Side-chain edits in a minibinder against a Cytophagales cytochrome c domain-containing protein

Target sequence: MKKTILYLFALVTFFACQTNSQTEEKSTAVGHEGWLEGTSEEKFEEVAHQLGGFSRTMVEVSYRYSELYWSGMDENWGYAEHQVEHIIEAMEDGLKRRPERAESAESFMKESIPAIEALIKKEDKEEFLKGFRALTSGCNACHAKEGESYIMIAEPEIRTSPVRF

Starting binder, 86 residues: SNFFADGSADEQLIMKAAALMSDVVLSKKYTAEEAADKFVELRGQMNSDEKADLIETVEFMIELYNLDDDKKAKLEEALAKLKALQ

In silico complex, binder last:
Amino acid sequence: MKKTILYLFALVTFFACQTNSQTEEKSTAVGHEGWLEGTSEEKFEEVAHQLGGFSRTMVEVSYRYSELYWSGMDENWGYAEHQVEHIIEAMEDGLKRRPERAESAESFMKESIPAIEALIKKEDKEEFLKGFRALTSGCNACHAKEGESYIMIAEPEIRTSPVRF
Amino acid sequence: SNFFADGSADEQLIMKAAALMSDVVLSKKYTAEEAADKFVELRGQMNSDEKADLIETVEFMIELYNLDDDKKAKLEEALAKLKALQ
């Protein structure tokens, strides 16, 4: 009986100490109707969750890849430069959120992107379309290295944006 | 034909070729001879149009990619072997 009471007392003391030492202060809820609640850490974790992973990055990159193709087809080099700039930004932001993807994306960022940028500056449609094939291979190389070979990228067949050149 | 942009080819073959080109450009896995042998092996699985597109893509990489001498030599040896089999 005395030993059993001692174990229960020690267990309660242990839990109380952990609880007291780990309490973090809640701060003011923020965002529309206070949807970001809790501690600062909890708010930032929710924002990070809502920003999404690399799949979210690929939604933007996919759109801009398609627009880049059509910009070269229409010889709108200013629009092409705009698309590549935003592909770079999306990739850089996505790699910050998923740094484990950096090795697989290295060739794309260091070789494929500079190559297509150089072709945009040349303003030569035929050479751009050849380079776009190489850019497409760069997309697929990263997908293959990540074990996602079921995501094969092919050149666009249909315009999906109202932008015309 | 457009092997790297056309969805009509063997999807696994397209993805293997893309990975190989990336591995050679990063210079992490292969000697020049090993890289060239891997390109020849892939070529053996390709039809005539796919072979031509592979050669054109390697030529483009040599011309436009910012490659150091070692990486460039690997692609040039692969290209020479691919052309010799034509």
């Amino acid at each position: 009986m005395k030993k059993t009471i001692l174990y229960l007392f020690a267990l309660v003391t242990f839990f109380a100490c952990q609880t007291n030492s780990q309490t973090e202060e809640k701060s003011t809820a923020v965002g529309h109707e206070g949807w970001l609640e809790g501690t600062s850490e909890e708010k930032f974790e929710e924002v990070a969750h809502q920003l999404g992973g690399f799949s979210r990055t690929m939604v933007e990159v996919s759109y801009r890849y398609s627009e880049l193709y059509w910009s070269g087809m229409d010889e709108n080099w200013g629009y092409a430069e705009h698309q590549v700039e935003h592909i770079i930004e999306a990739m850089e932001d996505g790699l910050k959120r998923r740094p484990e993807r950096a090795e697989s994306a290295e060739s794309f960022m260091k070789e494929s992107i500079p190559a297509i940028e150089a072709l945009i500056k040349k303003e030569d449609k035929e050479e751009f379309l050849k380079g776009f094939r190489a850019l497409t291979s760069g997309c697929n190389a990263c997908h293959a290295k990540e074990g996602e070979s079921y995501i094969m990228i092919a050149e666009p067949e249909i315009r999906t944006s109202p932008v015309r050149f | 034909s457009n092997f790297f942009a056309d969805g009509s080819a063997d999807e696994q073959l397209i993805m293997k070729a893309a990975a190989l080109m990336s591995d050679v450009v990063l210079s992490k896995k292969y000697t020049a001879e090993e890289a060239a042998d891997k390109f020849v092996e892939l070529r053996g699985q390709m039809n005539s149009d796919e072979k031509a597109d592979l050669i054109e893509t390697v030529e483009f990489m040599i011309e436009l990619y910012n490659l150091d001498d070692d990486k460039k030599a690997k692609l040039e040896e692969a290209l020479a072997k691919l052309k010799a089999l034509q």

The site on this cytochrome c domain-containing protein spans a helical surface and an adjoining loop. From binder helix 1, M15 nestles among target N140, H143, A144, S149 and M152, while D23 forms a salt bridge with target K145. From helix 3, F60 rests on target K130 and G131, and E56 pairs with target R133. Binder loops flank these helices, with backbone hydrogen bonds from A5 to target E155 and from N66 to target E111.

All structures and binding effects described here are computed, not measured. Edits always name binder residues, and each variant is built on and compared with the incumbent, the best design so far.

Variant 1. M15Y is flagged as probably far looser than the incumbent. The methionine on helix 1 fits between target helix residues N140, H143 and A144 and loop residues S149 and M152. A rigid aromatic ring may be too bulky there, although the variant cannot be placed reliably enough to check. The edit is dropped.

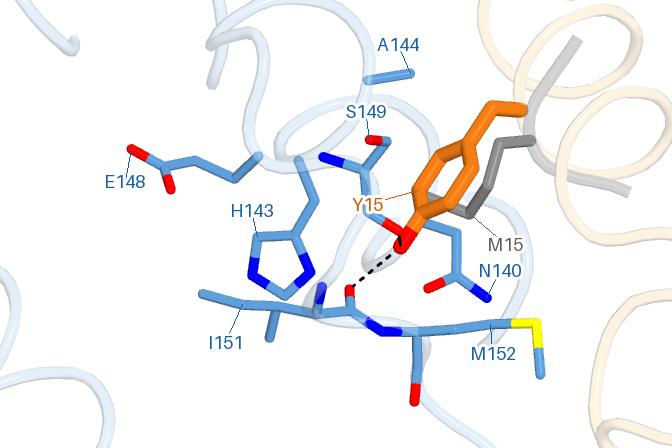
M15Y near target N140, H143, A144 and M152, with the old side chain gray, the new one orange and target residues blue. Throughout, dashed lines are the polar contacts of just the one model drawn; a bond that most other predictions lack is treated as absent in the text.

Variant 2. A18K/Y65R/L67K is classified as strongly affinity-reducing in the prediction. In the incumbent, A18 on helix 1 lies against target N140 and A141, loop residue Y65 covers target E111 and A115, and L67 grazes that same glutamate. Long cationic side chains could crowd the alanine's space or sacrifice the ring's packing, but no dependable complex emerges to distinguish these possibilities. The starting design stays.

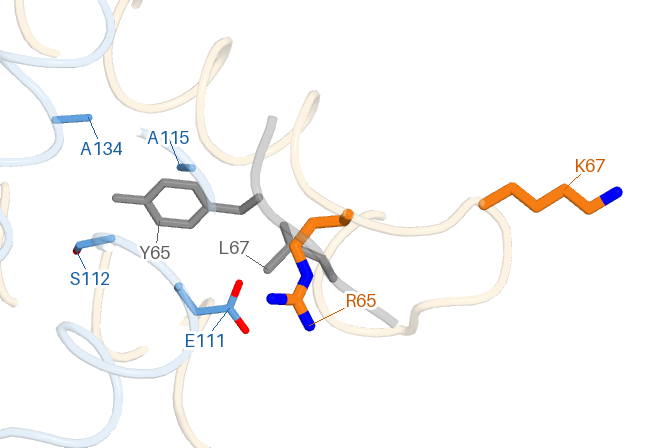
Y65R and L67K laid onto the earlier design's pose, near target E111, S112, A115 and A134.

Variant 3. With M15Y/V25H/Y65L, predicted binding goes down sharply. Besides replacing the methionine, this alters V25 on helix 1 and Y65, both of which lean on target E111. The new arrangement is uncertain. M15Y alone produces a large loss, so we learn little about its companions, and none is kept.

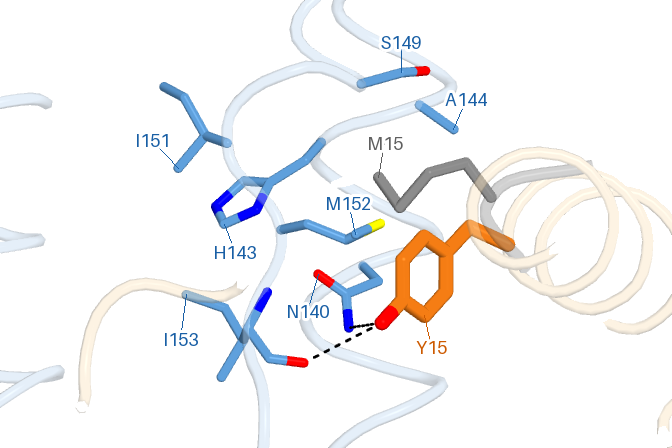
M15Y among target N140, H143, A144, S149 and M152.

Variant 4. S22V is probably indistinguishable from the incumbent in modelled binding. On helix 1, serine's hydrogen bond to target K145 gives way to valine packing against target S107, A141 and K145. The added nonpolar contact may roughly repay the lost bond. Serine is retained.

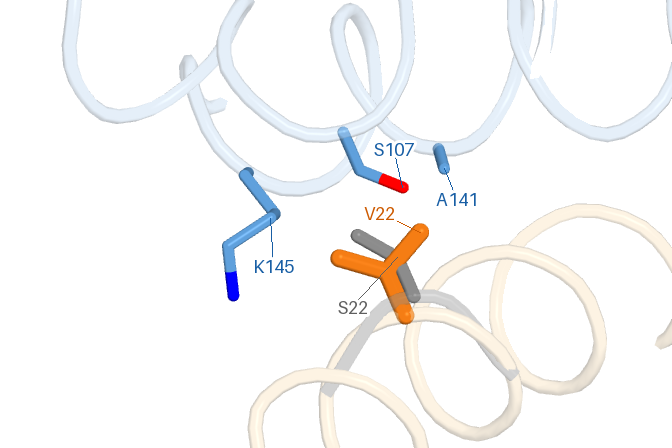
S22V beside target S107, A141 and K145.

Variant 5. The predicted classification for N66H is affinity-neutral. This loop position hydrogen-bonds to target E111 through its backbone, which histidine supplies just as asparagine does. That plausibly explains the tolerance, and the incumbent stands.

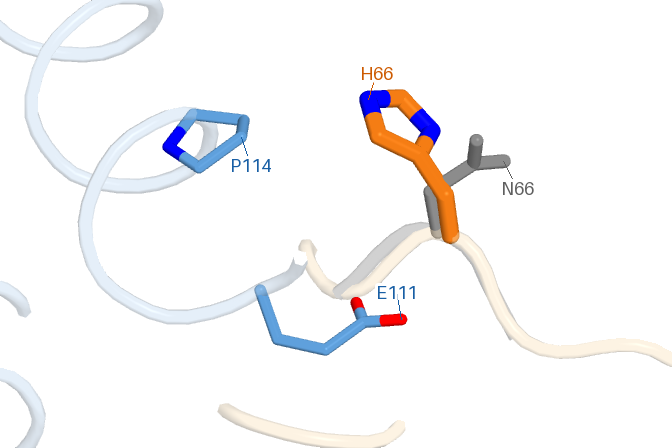
N66H beside target E111 and P114.

Variant 6. Under A5S/M15Y/E56K, computed binding falls steeply. The original A5 pairs its backbone with that of target E155, and E56 makes a salt bridge to target R133, which lysine would be expected to repel. There is no trustworthy pose, however, and M15Y could account for the loss by itself. All three edits are discarded.

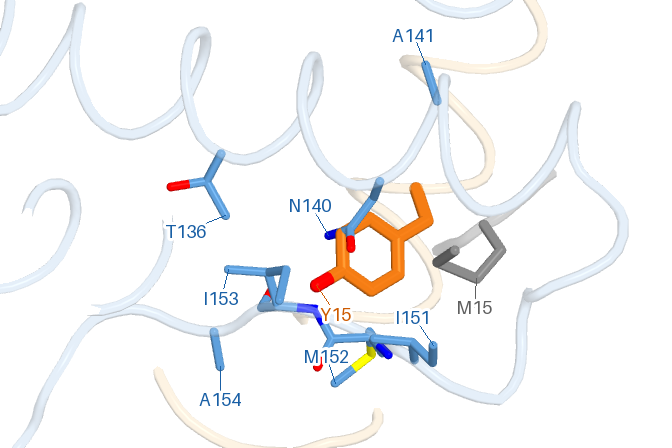
M15Y laid onto the earlier design's pose, near target T136, N140, A141 and M152.

Variant 7. E11R is flagged as probably tighter than the incumbent in the model. Both glutamate and arginine at this helix 1 position lie against target M152, so the contacts do not explain the gain. A positive charge might better suit a target loop bearing E148 and E155, though no salt bridge appears. E11R is carried forward.

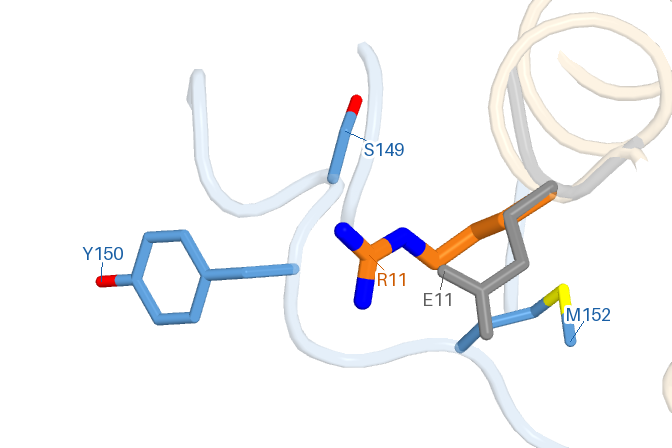
E11R near target S149, Y150 and M152.

Variant 8. A18V/Y65W/N66V is predicted to be strongly affinity-reducing. Valine adds branching where A18 meets target N140 and A141. Tryptophan enlarges the Y65 ring, which in the incumbent contacts target E111 and A115, and may disturb its hydrogen bond to target S112. Valine at 66 could in principle keep the backbone bond to target E111. Crowding is plausible but unconfirmed without a reliable structure, and the edits are dropped.

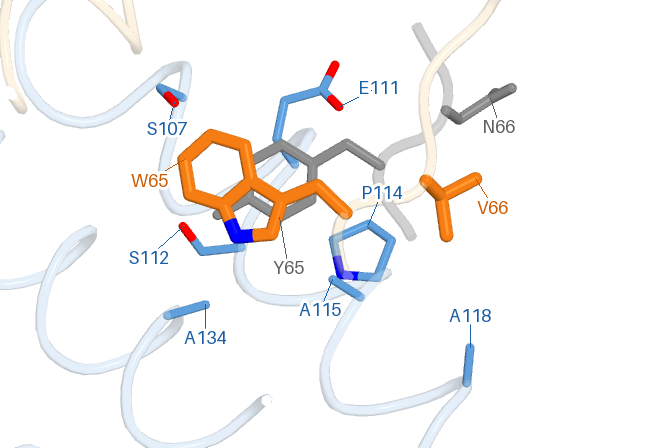
Y65W and N66V near target E111, S112, P114 and A115.

Variant 9. What happens to predicted binding with G7Y/M15T/L26Q is that it goes down. The short threonine only brushes target S149 and M152, giving up most of methionine's packing. Farther along helix 1, glutamine trades leucine's hold on target E106 and S107 for glancing contacts. Loop residue G7 grazes target M152 and A154, whereas tyrosine finds no lasting partner, and A5 also separates from target E155. Any of these losses could contribute, and the incumbent stays.

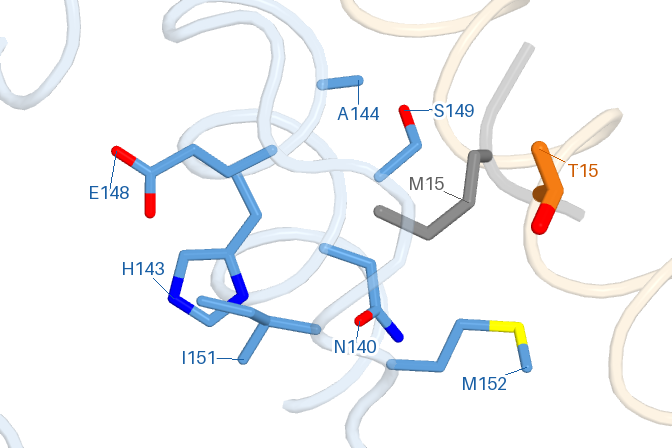
M15T among target N140, H143, A144, S149 and M152.

Variant 10. D6N is expected to bind about as well as the incumbent. Either side chain in this loop only skims target A154, so removing the charge probably changes little at the interface. Aspartate remains.

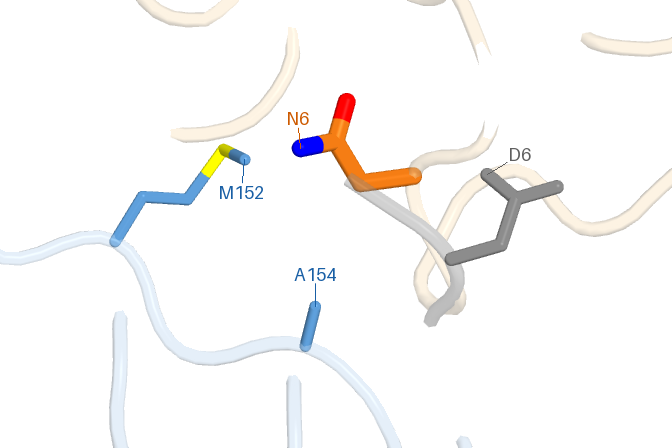
D6N near target M152 and A154.

Variant 11. F4E/L67E/K71R falls in the affinity-reducing class by prediction. On helix 4, arginine turns a faint contact with target E111 into a salt bridge. Yet neither new loop glutamate engages the target, whereas F4 rests on target R133 and L67 grazes target E111. A5 also loses target E155, and L64 loses target L119. The new bridge apparently cannot offset these losses, and nothing is kept.

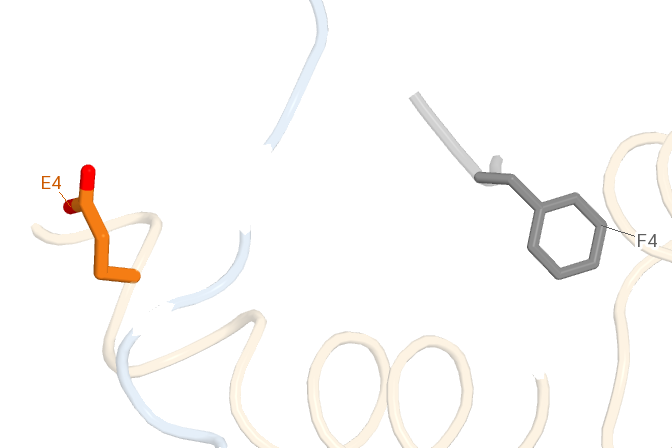
F4E with the old binder laid onto the new pose and no target residue close enough to draw.

Variant 12. L64N comes out as probably tighter than the incumbent in the model. Leucine on helix 3 presses against target L119, while asparagine only just reaches target A115 and L119. The benefit may therefore lie with its neighbours: F60 gains packing on target A115, and E63 no longer sits near the like charge of target E127. L64N joins E11R.

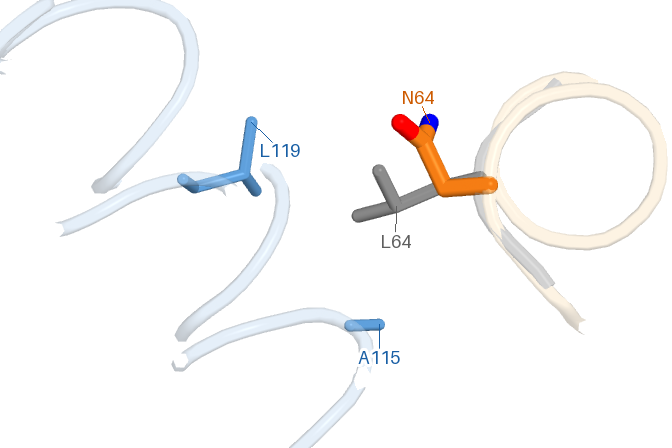
L64N beside target A115 and L119.

Variant 13. With R11P/M15S/N64I, predicted binding drops a long way. Proline, a poor helix former, keeps contact with target M152 but loses target Y150, which R11 reaches in the incumbent. Serine replaces methionine's broad packing with a hydrogen bond to target S149. Isoleucine settles on target A115 as F60 leaves it, and E63 again approaches target E127. These effects cannot be separated, and the incumbent stands.

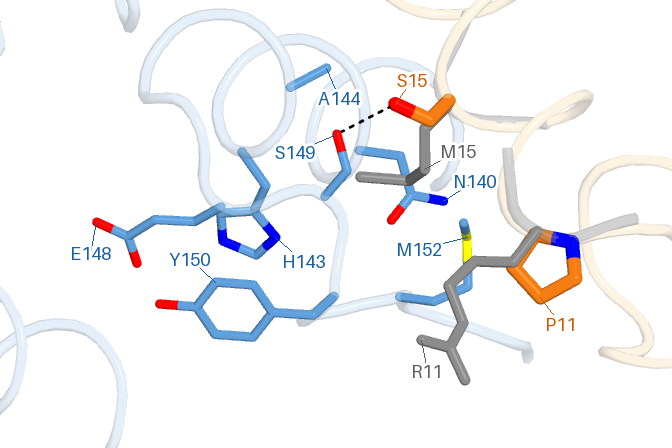
M15S and R11P near target N140, H143, S149, Y150 and M152.

Variant 14. A18Y/F60P/Y65F is computed to be strongly affinity-reducing. Tyrosine puts a large ring where A18 meets target S137, N140 and A141. Proline removes the F60 ring spanning target A115, L119, K130, G131 and A134, and may distort helix 3. Y65F removes a hydroxyl near target E111 and S112. No credible pose shows which matters most, and none is retained.

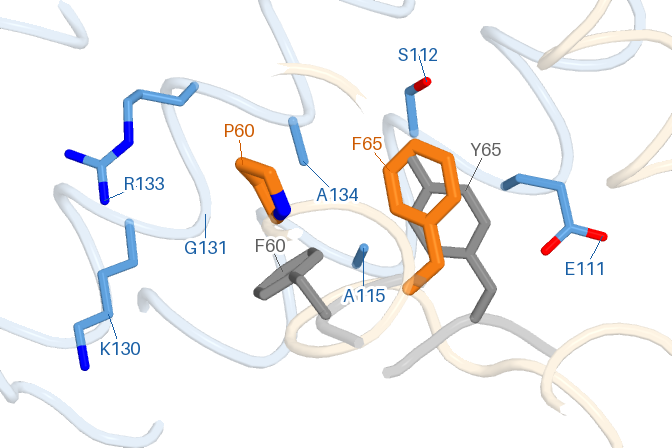
Y65F and F60P near target E111, A115, K130, G131 and A134.

Variant 15. With F60W, predicted binding stays put. Tryptophan covers the same target residues as phenylalanine: A115, L119, K130, G131 and A134. This patch seems to accept a larger aromatic without rewarding it, so phenylalanine stays.

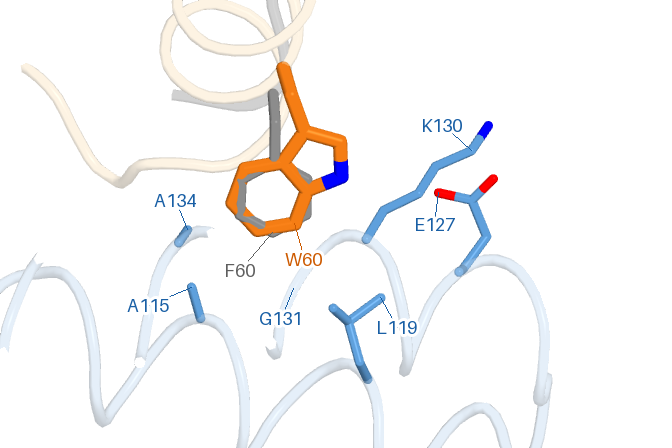
F60W among target A115, L119, K130, G131 and A134.

Variant 16. T57M is flagged as probably far tighter than the incumbent in the prediction. Threonine on helix 3 makes no consistent target contact, but methionine reaches target R133 and A134. Its long, flexible side chain likely fills unused space against the alanine and the arginine's aliphatic stem. N2 gains a hydrogen bond to target R133, while E56 loses its salt bridge there and Y65 its packing on target S112. T57M is carried forward.

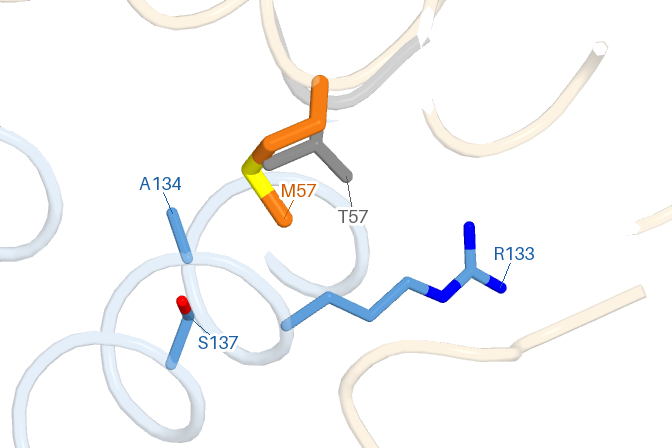
T57M beside target R133, A134 and S137.

Variant 17. I14V/L26S/K28D is classified as affinity-enhancing in the prediction. On helix 1, the smaller valine still meets target M152, and serine still meets target E106 and S107. Loop position 28 has no stable partner before or after. Elsewhere, R11 picks up target Y150 and L67 settles against target E111, while N2 loses its hydrogen bond to target R133 and A18 its contact with target S137. A small reseating may explain the gain, but no single edit can be credited. All three are kept.

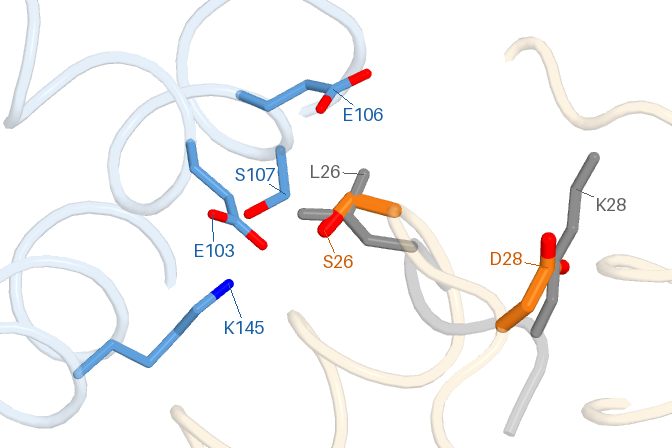
L26S and K28D near target E103, E106, S107 and K145.

The best design overall carries E11R/I14V/L26S/K28D/T57M/L64N. Its interface is modelled with confidence, and it is predicted to bind far better than the start.

Final sequence: SNFFADGSADRQLVMKAAALMSDVVSSDKYTAEEAADKFVELRGQMNSDEKADLIEMVEFMIENYNLDDDKKAKLEEALAKLKALQ

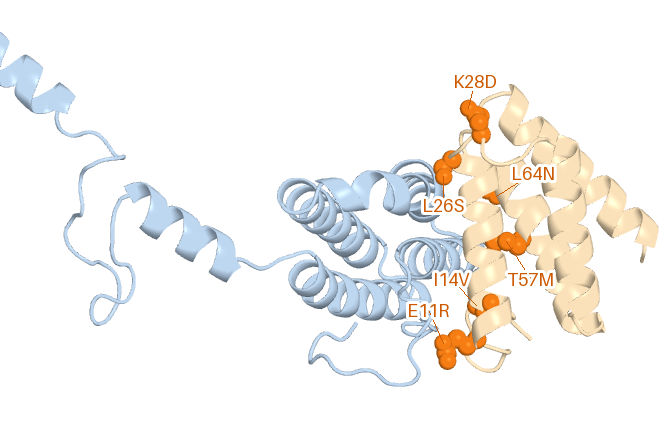
The whole final complex, with the target pale blue, the binder pale orange and side chains that differ from the start as orange spheres.

Against this target, the predictions favor flexible nonpolar side chains at two binder positions: methionine at 15, between the target's helix and loop, and methionine at 57, against target R133 and A134. An aromatic at 60, phenylalanine or tryptophan, suits the patch around target G131. Arginine is preferred to glutamate at 11, and asparagine to leucine at 64, while V14, S26 and D28 are supported only as a set.

The favored interface also retains the D23 salt bridge to target K145 and the backbone bonds from A5 and N66 to target E155 and E111. Binder positions 6, 22 and 66 each tolerate the single edit tried alone. The clearest thing to avoid is tyrosine at 15. Shortening M15, enlarging A18, replacing Y65 or putting proline in the interface helices also looks unfavorable, though that evidence comes only from combined edits.